# Designing an antibody against a PDZ domain of NHE-RF3

The target is a PDZ domain from human Na(+)/H(+) exchange regulatory cofactor NHE-RF3, a scaffolding protein.

Target sequence: ECKLSKQEGQNYGFFLRIEKDTEGHLVRVVEKCSPAEKAGLQDGDRVLRINGVFVDKEEHMQVVDLVRKSGNSVTLLVLDGD

The binder is an antibody Fv, with each chain numbered sequentially rather than by an antibody convention.

Starting design: VH: QVQLVQSGAEVKKPGASVKVSCKAFGYDFLFRFIHWVRQAPGQGLEWVGWISISSGETNYAQKFQGRVTMTRDTSISTAYMELSRLRSDDTAVYYCARAGDLEPALDIWGQGTMVTVSS VL: DIQMTQSPSSVSASVGDRVTIACRASESVLIYLNWYQQRPGKAPQLLIYAASTLESGVPSRFSGSGSGTDFTLTINSLQPEDFATYYCQQGDDYPWTFGGGTKLEIK

Here is the predicted structure of the unmutated complex.
């Protein structure tokens, strides 16, 4: 479980992707020293829940919107990618 | 107001270099990517590359590899693109653009910098 | 490199018309297809991203659809300010590539 916190106007410092040949919503491009890296997110992590809500089967932009609507903090439950 | 403001037009001779600046306002410059895209007169858009503002890492389109250098100065919220060994087909408007949060579409663009290469 | 093909290259239409612009990728880009509008003498502006999501502030008469290789931008009830050039762009793989553009002209 990763608890991300940022200041207003700041980016969390990761991208959320769906990819060919891989199920779920993946964390990509975790920026050095970003809120995402400090919270322990790693490239390839698969996002299962956002603020307790199961999202693994949801459409990409709905998952992105859930993160955006959480304001300056969000809790992600992730499964370590291989 | 979120915006990117670029340096002014440049006229260069073949073989010279040009350095275009792109200053960010109204958002946290860190943890973002700045992309550079150019447009020859009357032509379409061509991706040049990106720079990660936090790390300084870069990724250039192969046709520019060896001639382009992208840098940034976080203390003044400014990204730079330098293109060397200019030739006439480098004449174009050069845009900087910011990648979006979580989804990296180019959501904010600078006004463009015309670079003209002529003998 | 993923090649992006737009059609038509230009279209003449009247205010109030419905216009459809096609974009095809040489290989699947999943949903990573963006649309930009460029008015004469201006920088491009993001219109639609992730194939079908409108950027904030974009009028609802614009819509995008498609996934994989075939994508469509539709403008319902054209307004005078919509006369511009439209570009699709894939953001799935580097180098990022743009379609050749579609110039929308007043009839």
């Amino acid at each position: 479980e990763c608890k991300l916190s940022k200041q207003e106007g700041q980016n969390y410092g990761f991208f959320l992707r769906i990819e060919k040949d891989t199920e779920g919503h993946l964390v990509r491009v975790v920026e050095k020293c970003s809120p995402a890296e400090k919270a322990g997110l790693q490239d390839g992590d698969r996002v299962l829940r956002i603020n307790g809500v199961f999202v693994d089967k949801e459409e990409h932009m709905q998952v992105v919107d859930l993160v955006r609507k959480s304001g300056n903090s969000v809790t992600l439950l992730v499964l370590d990618g291989d | 107001q979120v915006q990117l403001v670029q340096s002014g037009a440049e006229v260069k001779k073949p073989g010279a270099s040009v350095k275009v600046s792109c200053k960010a306002f109204g958002y946290d410059f860190l943890f973002r990517f700045i992309h550079w895209v150019r447009q020859a007169p009357g032509q379409g858009l061509e991706w040049v590359g990106w720079i990660s503002i936090s790390s300084g890492e870069t990724n250039y389109a192969q046709k520019f590899q060896g001639r382009v250098t992208m840098t940034r100065d976080t203390s003044i919220s400014t990204a730079y693109m330098e293109l060397s060994r200019l030739r006439s087909d480098d004449t174009a408007v050069y845009y900087c653009a910011r990648a979006g949060d979580l989804e990296p579409a180019l959501d904010i663009w600078g006004q463009g910098t015309m670079v003209t290469v002529s003998s | 490199d993923i090649q992006m093909t737009q059609s038509p290259s230009s279209v003449s239409a009247s205010v109030g018309d419905r216009v459809t612009i096609a974009c095809r990728a040489s290989e699947s880009v999943l949903i990573y297809l963006n649309w930009y509008q460029q008015r004469p003498g201006k920088a491009p502006q993001l219109l639609i991203y992730a194939a079908s999501t409108l950027e904030s502030g974009v009028p609802s008469r614009f819509s995008g659809s498609g996934s994989g290789t075939d994508f469509t931008l539709t403008i319902n009830s054209l307004q005078p300010e919509d006369f511009a050039t439209y570009y699709c762009q894939q953001g799935d793989d580097y180098p990022w590539t743009f379609g050749g553009g579609t110039k929308l002209e007043i009839k």

The site centres on the target's F14–R17 strand. On one side lies a helix bearing H60, M61, V64 and R68, and nearby are the loops around N11 and E31. All structures and outcomes here are computed predictions, plausible but untested by experiment.

Each variant is made from, and compared with, the template, meaning the best design so far.

## The heavy-chain loops across the site

Is heavy R32F + E103M a predicted gain, loss, or neutral change for binding?

Result: A large gain. Heavy E103 hydrogen-bonds to target H60, whereas M103 rests against M61 and V64, a nonpolar patch that plausibly suits methionine. Heavy F32 touches target N11, as the arginine does. Nearby, heavy D101 trades its bond to target R68 for hydrogen bonds to the Y12 and G13 backbone. This variant cannot divide the credit between the mutations, and both enter the template.

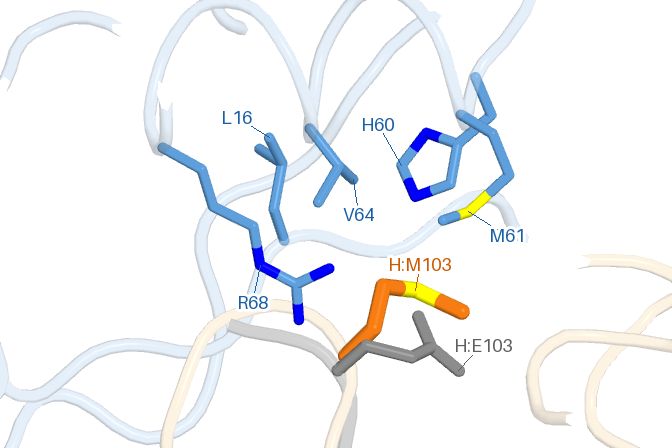
Heavy E103M, with the old side chain gray, the new one orange, and target residues including H60, M61 and V64 blue. Only one of the repeated predictions is pictured each time, with dashes for its possible hydrogen bonds; the text counts only contacts that most of the models share.

If heavy F32R + D101E goes into the binder, is the modelled complex more or less stable?

Result: About equally stable. Both positions still touch target N11. Heavy E101 gives up the aspartate's bonds to the target backbone at Y12 and G13, while its own backbone bonds to target R68. The mutations may each matter little, or they may cancel. The template stands.

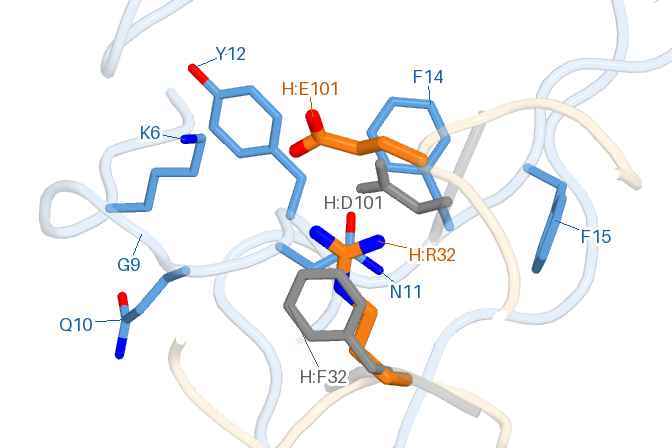
Heavy F32R + D101E beside target K6, N11 and Y12.

Does heavy D28N compromise predicted binding relative to the template?

Result: Yes, severely. Heavy D28 pairs its backbone with that of target G9, and both touches and hydrogen-bonds to Q10. With asparagine, the antibody cannot be placed reliably, so there are no new contacts to explain why such a small change costs so much. D28 stays.

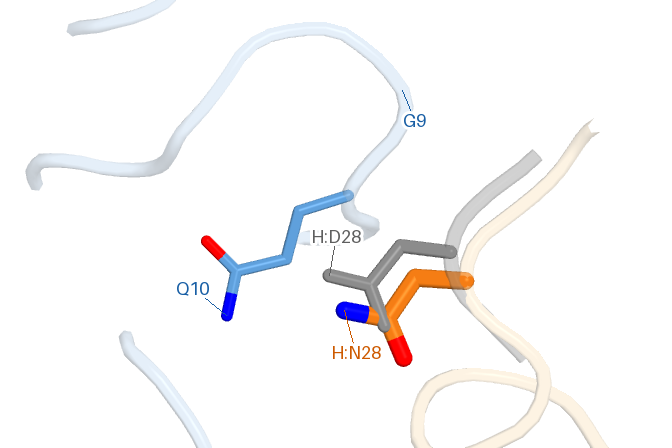
Heavy D28N beside target G9 and Q10.

How would you label heavy F33K + S54H for predicted binding: gain, loss, or neutral?

Result: Loss. Heavy K33 forms a salt bridge with target E31 but lacks the phenylalanine's contact with F15. Heavy H54 exchanges the serine's hydrogen bond to target E31 for one to the K32 backbone, and touches S34. Heavy F31 also loses its hold on target C33 and S34. The new polar contacts apparently fail to repay the lost ones, though neither mutation can be blamed alone. Neither is kept.

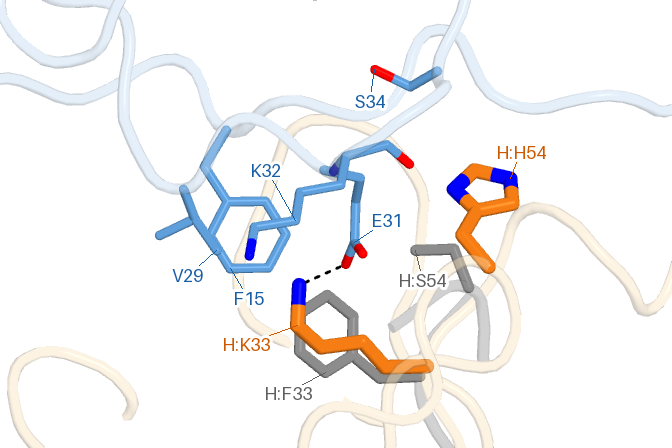
Heavy F33K + S54H with target F15, E31, K32 and S34.

With heavy F32L, is the complex expected to be more or less stable?

Result: Much less stable. Heavy F32 lies against target N11, but L32 sits elsewhere, among G13, F14, F15, V29 and E31. In this altered pose, heavy F31 loses its backbone bond to target N11, and heavy D28 no longer rests on target Q10. The aromatic ring may hold this loop in register better than a branched leucine can. F32 remains.

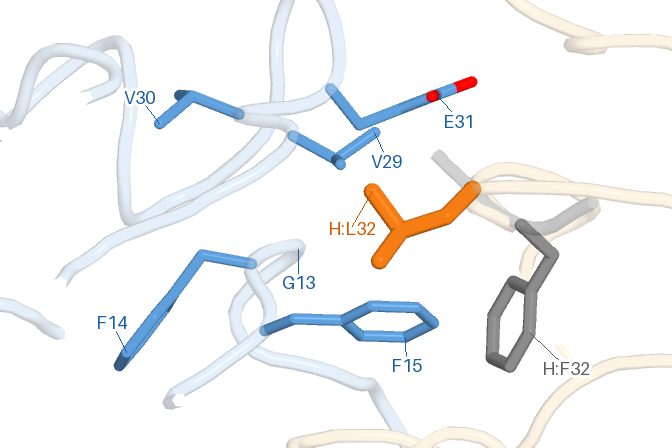
Heavy F32L near target F14, F15 and V29, with the old binder laid onto the new pose.

Is heavy F31L + G100Y predicted to compromise binding?

Result: Yes, greatly. Heavy F31 nestles among target Q10, C33, S34 and P35, while heavy G100 only grazes target N11 and F15. The variant yields no trustworthy pose. Leucine may fill the ring's place poorly, or tyrosine may not fit where glycine does, but these possibilities are not separated. Both mutations are dropped.

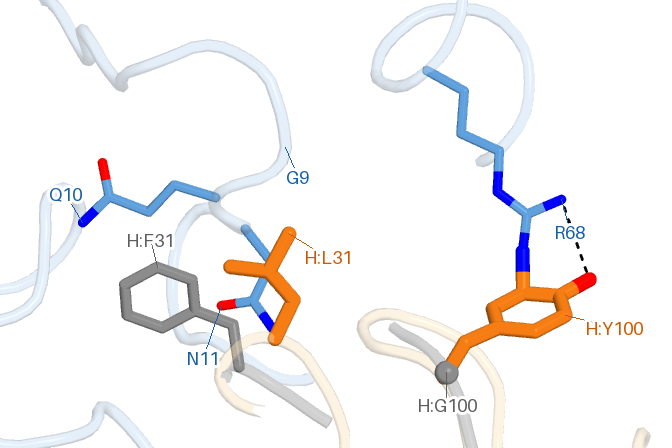
Heavy F31L + G100Y near target Q10, N11 and R68, with the old binder superimposed on the new pose.

## The target helix and the N11 loop

Does heavy M103D count as a gain, a loss, or neutral for modelled binding?

Result: A large loss. Heavy M103 covers target M61 and V64, and with aspartate no dependable arrangement emerges. A short, charged side chain is probably costly to strip of water beside this nonpolar patch. The template keeps M103.

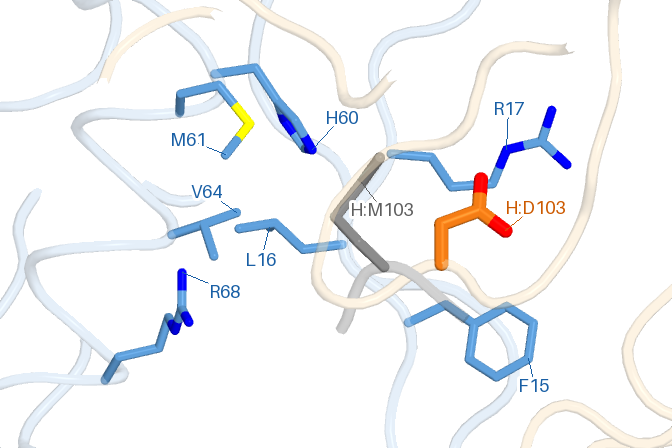
Heavy M103D with target H60, M61, V64 and R68.

Would heavy D28F + M103Y make the computed complex more or less stable?

Result: About equally stable. Heavy F28 loses the hydrogen bond to target Q10 but still leans on it and keeps the backbone pairing with G9. Heavy Y103 touches target M61 but not V64, and heavy L102 adds packing against target L16. A negative charge at heavy 28 therefore seems dispensable, at least in this pairing, which leaves the D28N result unexplained. The template is unchanged.

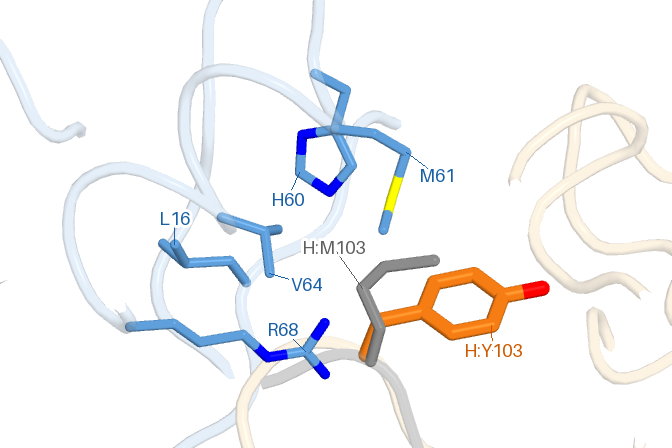
Heavy M103Y with target L16, M61 and V64.

Does heavy D101E alone compromise predicted binding?

Result: No, it is an improvement. Glutamate is one carbon longer and reaches target K6 to form a salt bridge. It stays against target N11 and bonds to R68 through its backbone. These contacts seem to outweigh the lost bonds to target Y12 and G13, and the one between heavy L102 and target F14. Since F32R + D101E is neutral on the same template, phenylalanine appears preferable to arginine at heavy 32. E101 joins the template.

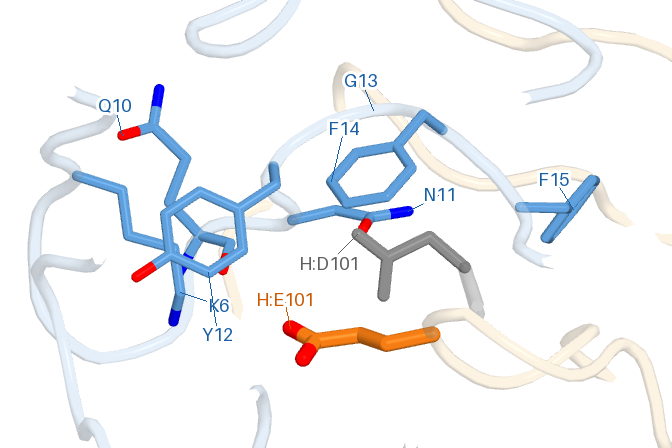
Heavy D101E with target K6, N11, Y12 and G13.

## Around target E31 and K6

Which label fits the predicted effect of heavy S52R on binding: gain, loss, or neutral?

Result: Gain. Heavy S52 hydrogen-bonds to target E31, whereas R52 lies along it and forms a salt bridge. Heavy F31 also takes over from heavy F33 in touching that glutamate. A long, positive side chain probably complements the acidic spot, and here, unlike in the F33K variant, the ring against target F15 survives. R52 is carried forward.

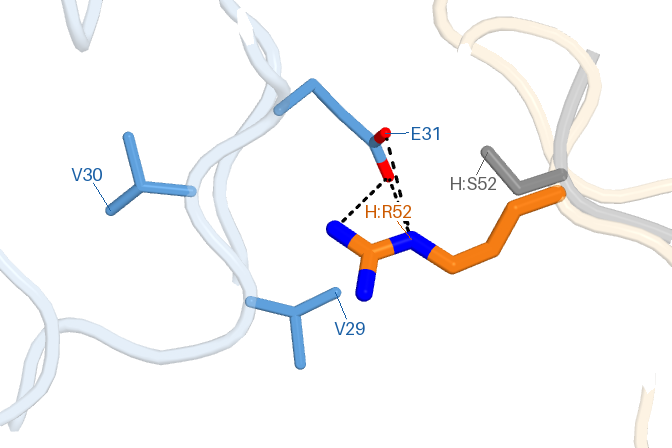
Heavy S52R beside target V29, V30 and E31.

If heavy E101D now goes into the binder, is the predicted complex more or less stable?

Result: Much less stable. Aspartate recovers the hydrogen bonds to the target's Y12 and G13 backbone but forfeits the K6 salt bridge and the R68 bond. Heavy D28 also loses its backbone pairing with target G9, and heavy F31 its packing against target N11 and E31. Because the charge is unchanged, reach is the likely difference. E101 is retained.

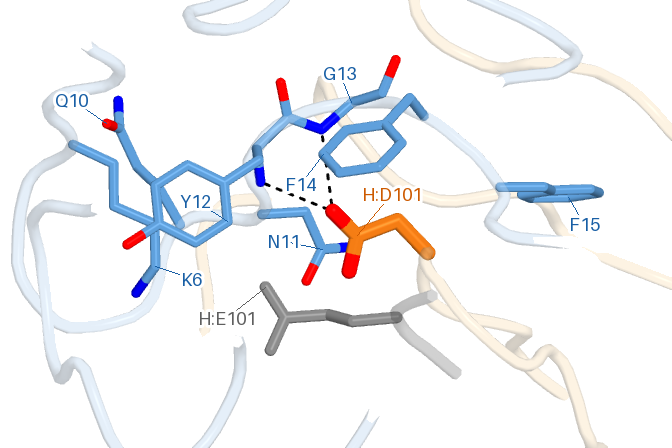
Heavy E101D with target K6, N11, Y12 and G13.

## The central strand and its flanks

Is light Y32V expected to compromise binding relative to the template?

Result: Yes, badly. Light Y32 lies against target R17 and hydrogen-bonds to the I18 backbone. The variant's placement is too uncertain to interpret, but valine has neither the ring nor the hydroxyl and presumably supplies neither interaction. The tyrosine stays.

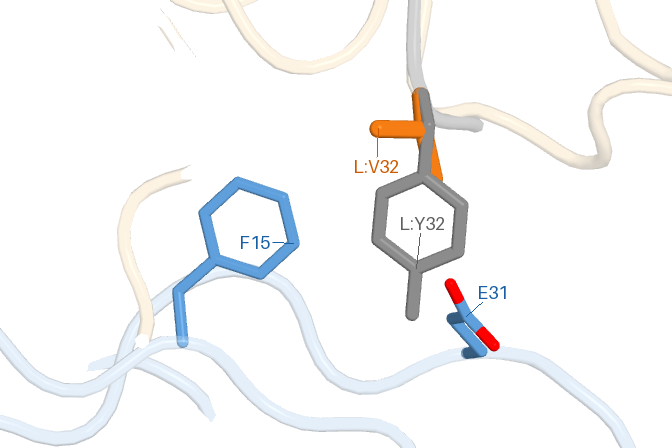
Light Y32V with target F15 and E31, the old binder overlaid on the new pose.

Is heavy M103E a gain, a loss, or neutral for computed binding?

Result: Loss. Glutamate restores the hydrogen bond to target H60 and still touches M61, but leaves V64. Light Y49 also stops packing against target R68. This reversal isolates one of the first variant's mutations and suggests that nonpolar coverage of the helix is worth more than the polar bond. M103 remains.

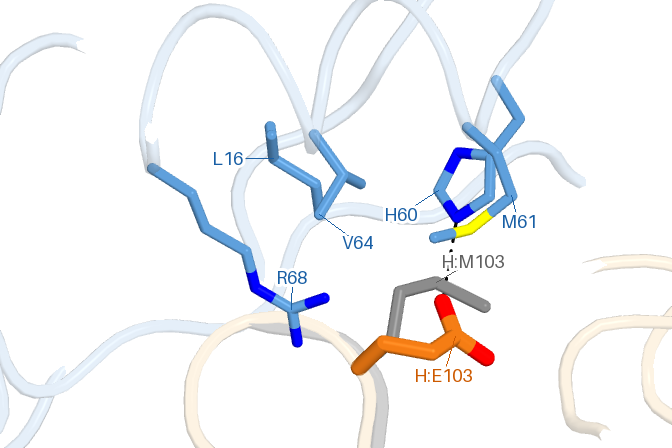
Heavy M103E facing target H60, M61 and V64.

Would heavy M103L + light L30E leave the modelled complex more or less stable?

Result: Far less stable. In the template, heavy M103 meets target M61 and V64, and light L30 meets target E19 and K20. No reliable pose is found for the variant. The branched leucine might fit the helix poorly, or the new glutamate might be repelled by target E19, but the cause is unresolved. Neither mutation is adopted.

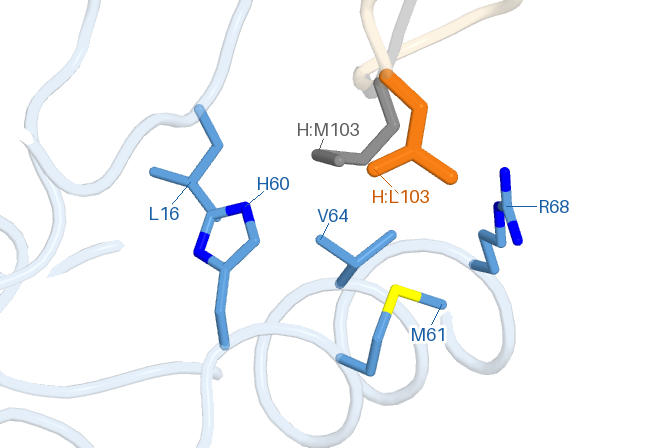
Heavy M103L facing target H60, M61 and V64.

Does heavy R52F compromise predicted binding?

Result: Yes, by a wide margin. Phenylalanine still touches target E31 but cannot form the salt bridge. Heavy S54 loses its hydrogen bond to that glutamate, and the like-charged heavy E57 comes close to it. Serine and arginine both give target E31 a polar partner, which is probably what the ring fails to provide. R52 is kept.

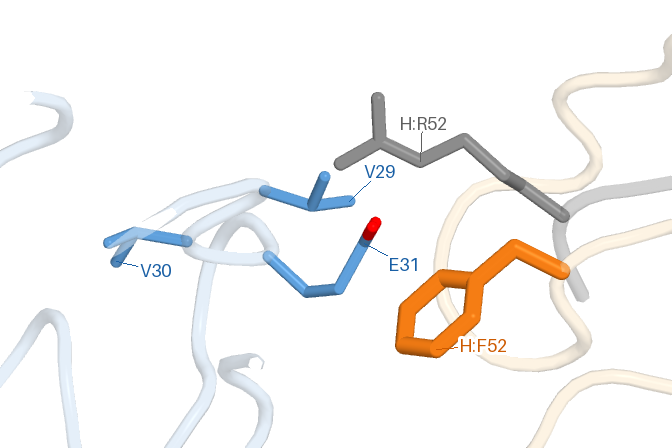
Heavy R52F beside target V29, V30 and E31.

## The whole interface

The best design carries heavy R32F + S52R + D101E + E103M with an unchanged light chain. It is predicted to bind far better than the start, and its interface is modelled with confidence.

Final design: VH: QVQLVQSGAEVKKPGASVKVSCKAFGYDFLFFFIHWVRQAPGQGLEWVGWIRISSGETNYAQKFQGRVTMTRDTSISTAYMELSRLRSDDTAVYYCARAGELMPALDIWGQGTMVTVSS VL: DIQMTQSPSSVSASVGDRVTIACRASESVLIYLNWYQQRPGKAPQLLIYAASTLESGVPSRFSGSGSGTDFTLTINSLQPEDFATYYCQQGDDYPWTFGGGTKLEIK

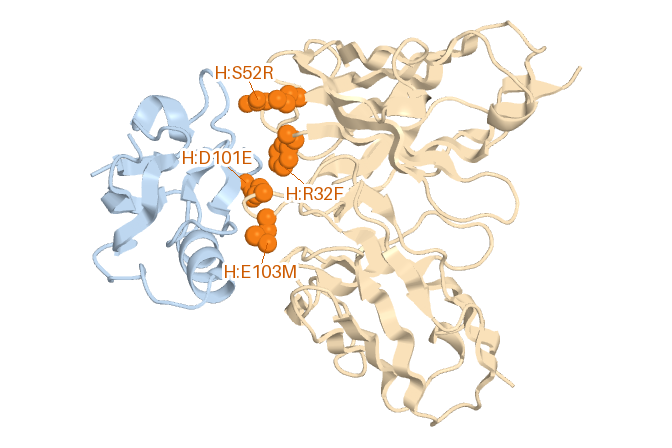
The final complex, with the target pale blue, the binder pale orange, and side chains that differ from the start as orange spheres.

The predictions favor a nonpolar centre flanked by matched charges. Heavy L102 pairs with the backbone of target L16 and sits against F14, V64 and V67, though it is never varied. Beside it, methionine at heavy 103 covers target M61 and V64. On the flanks, heavy 101 does best with glutamate, long enough to reach target K6, and heavy 52 with arginine for target E31.

They also favor aromatic rings at heavy 32 against target N11 and at light 32 against target R17. The phenylalanines at heavy 31 and 33 look worth keeping too, although that evidence comes from paired mutations.

The predictions argue against acids at heavy 103, the shorter aspartate at heavy 101, a nonpolar ring at heavy 52, asparagine at heavy 28, and smaller aliphatic side chains at position 32 of either chain.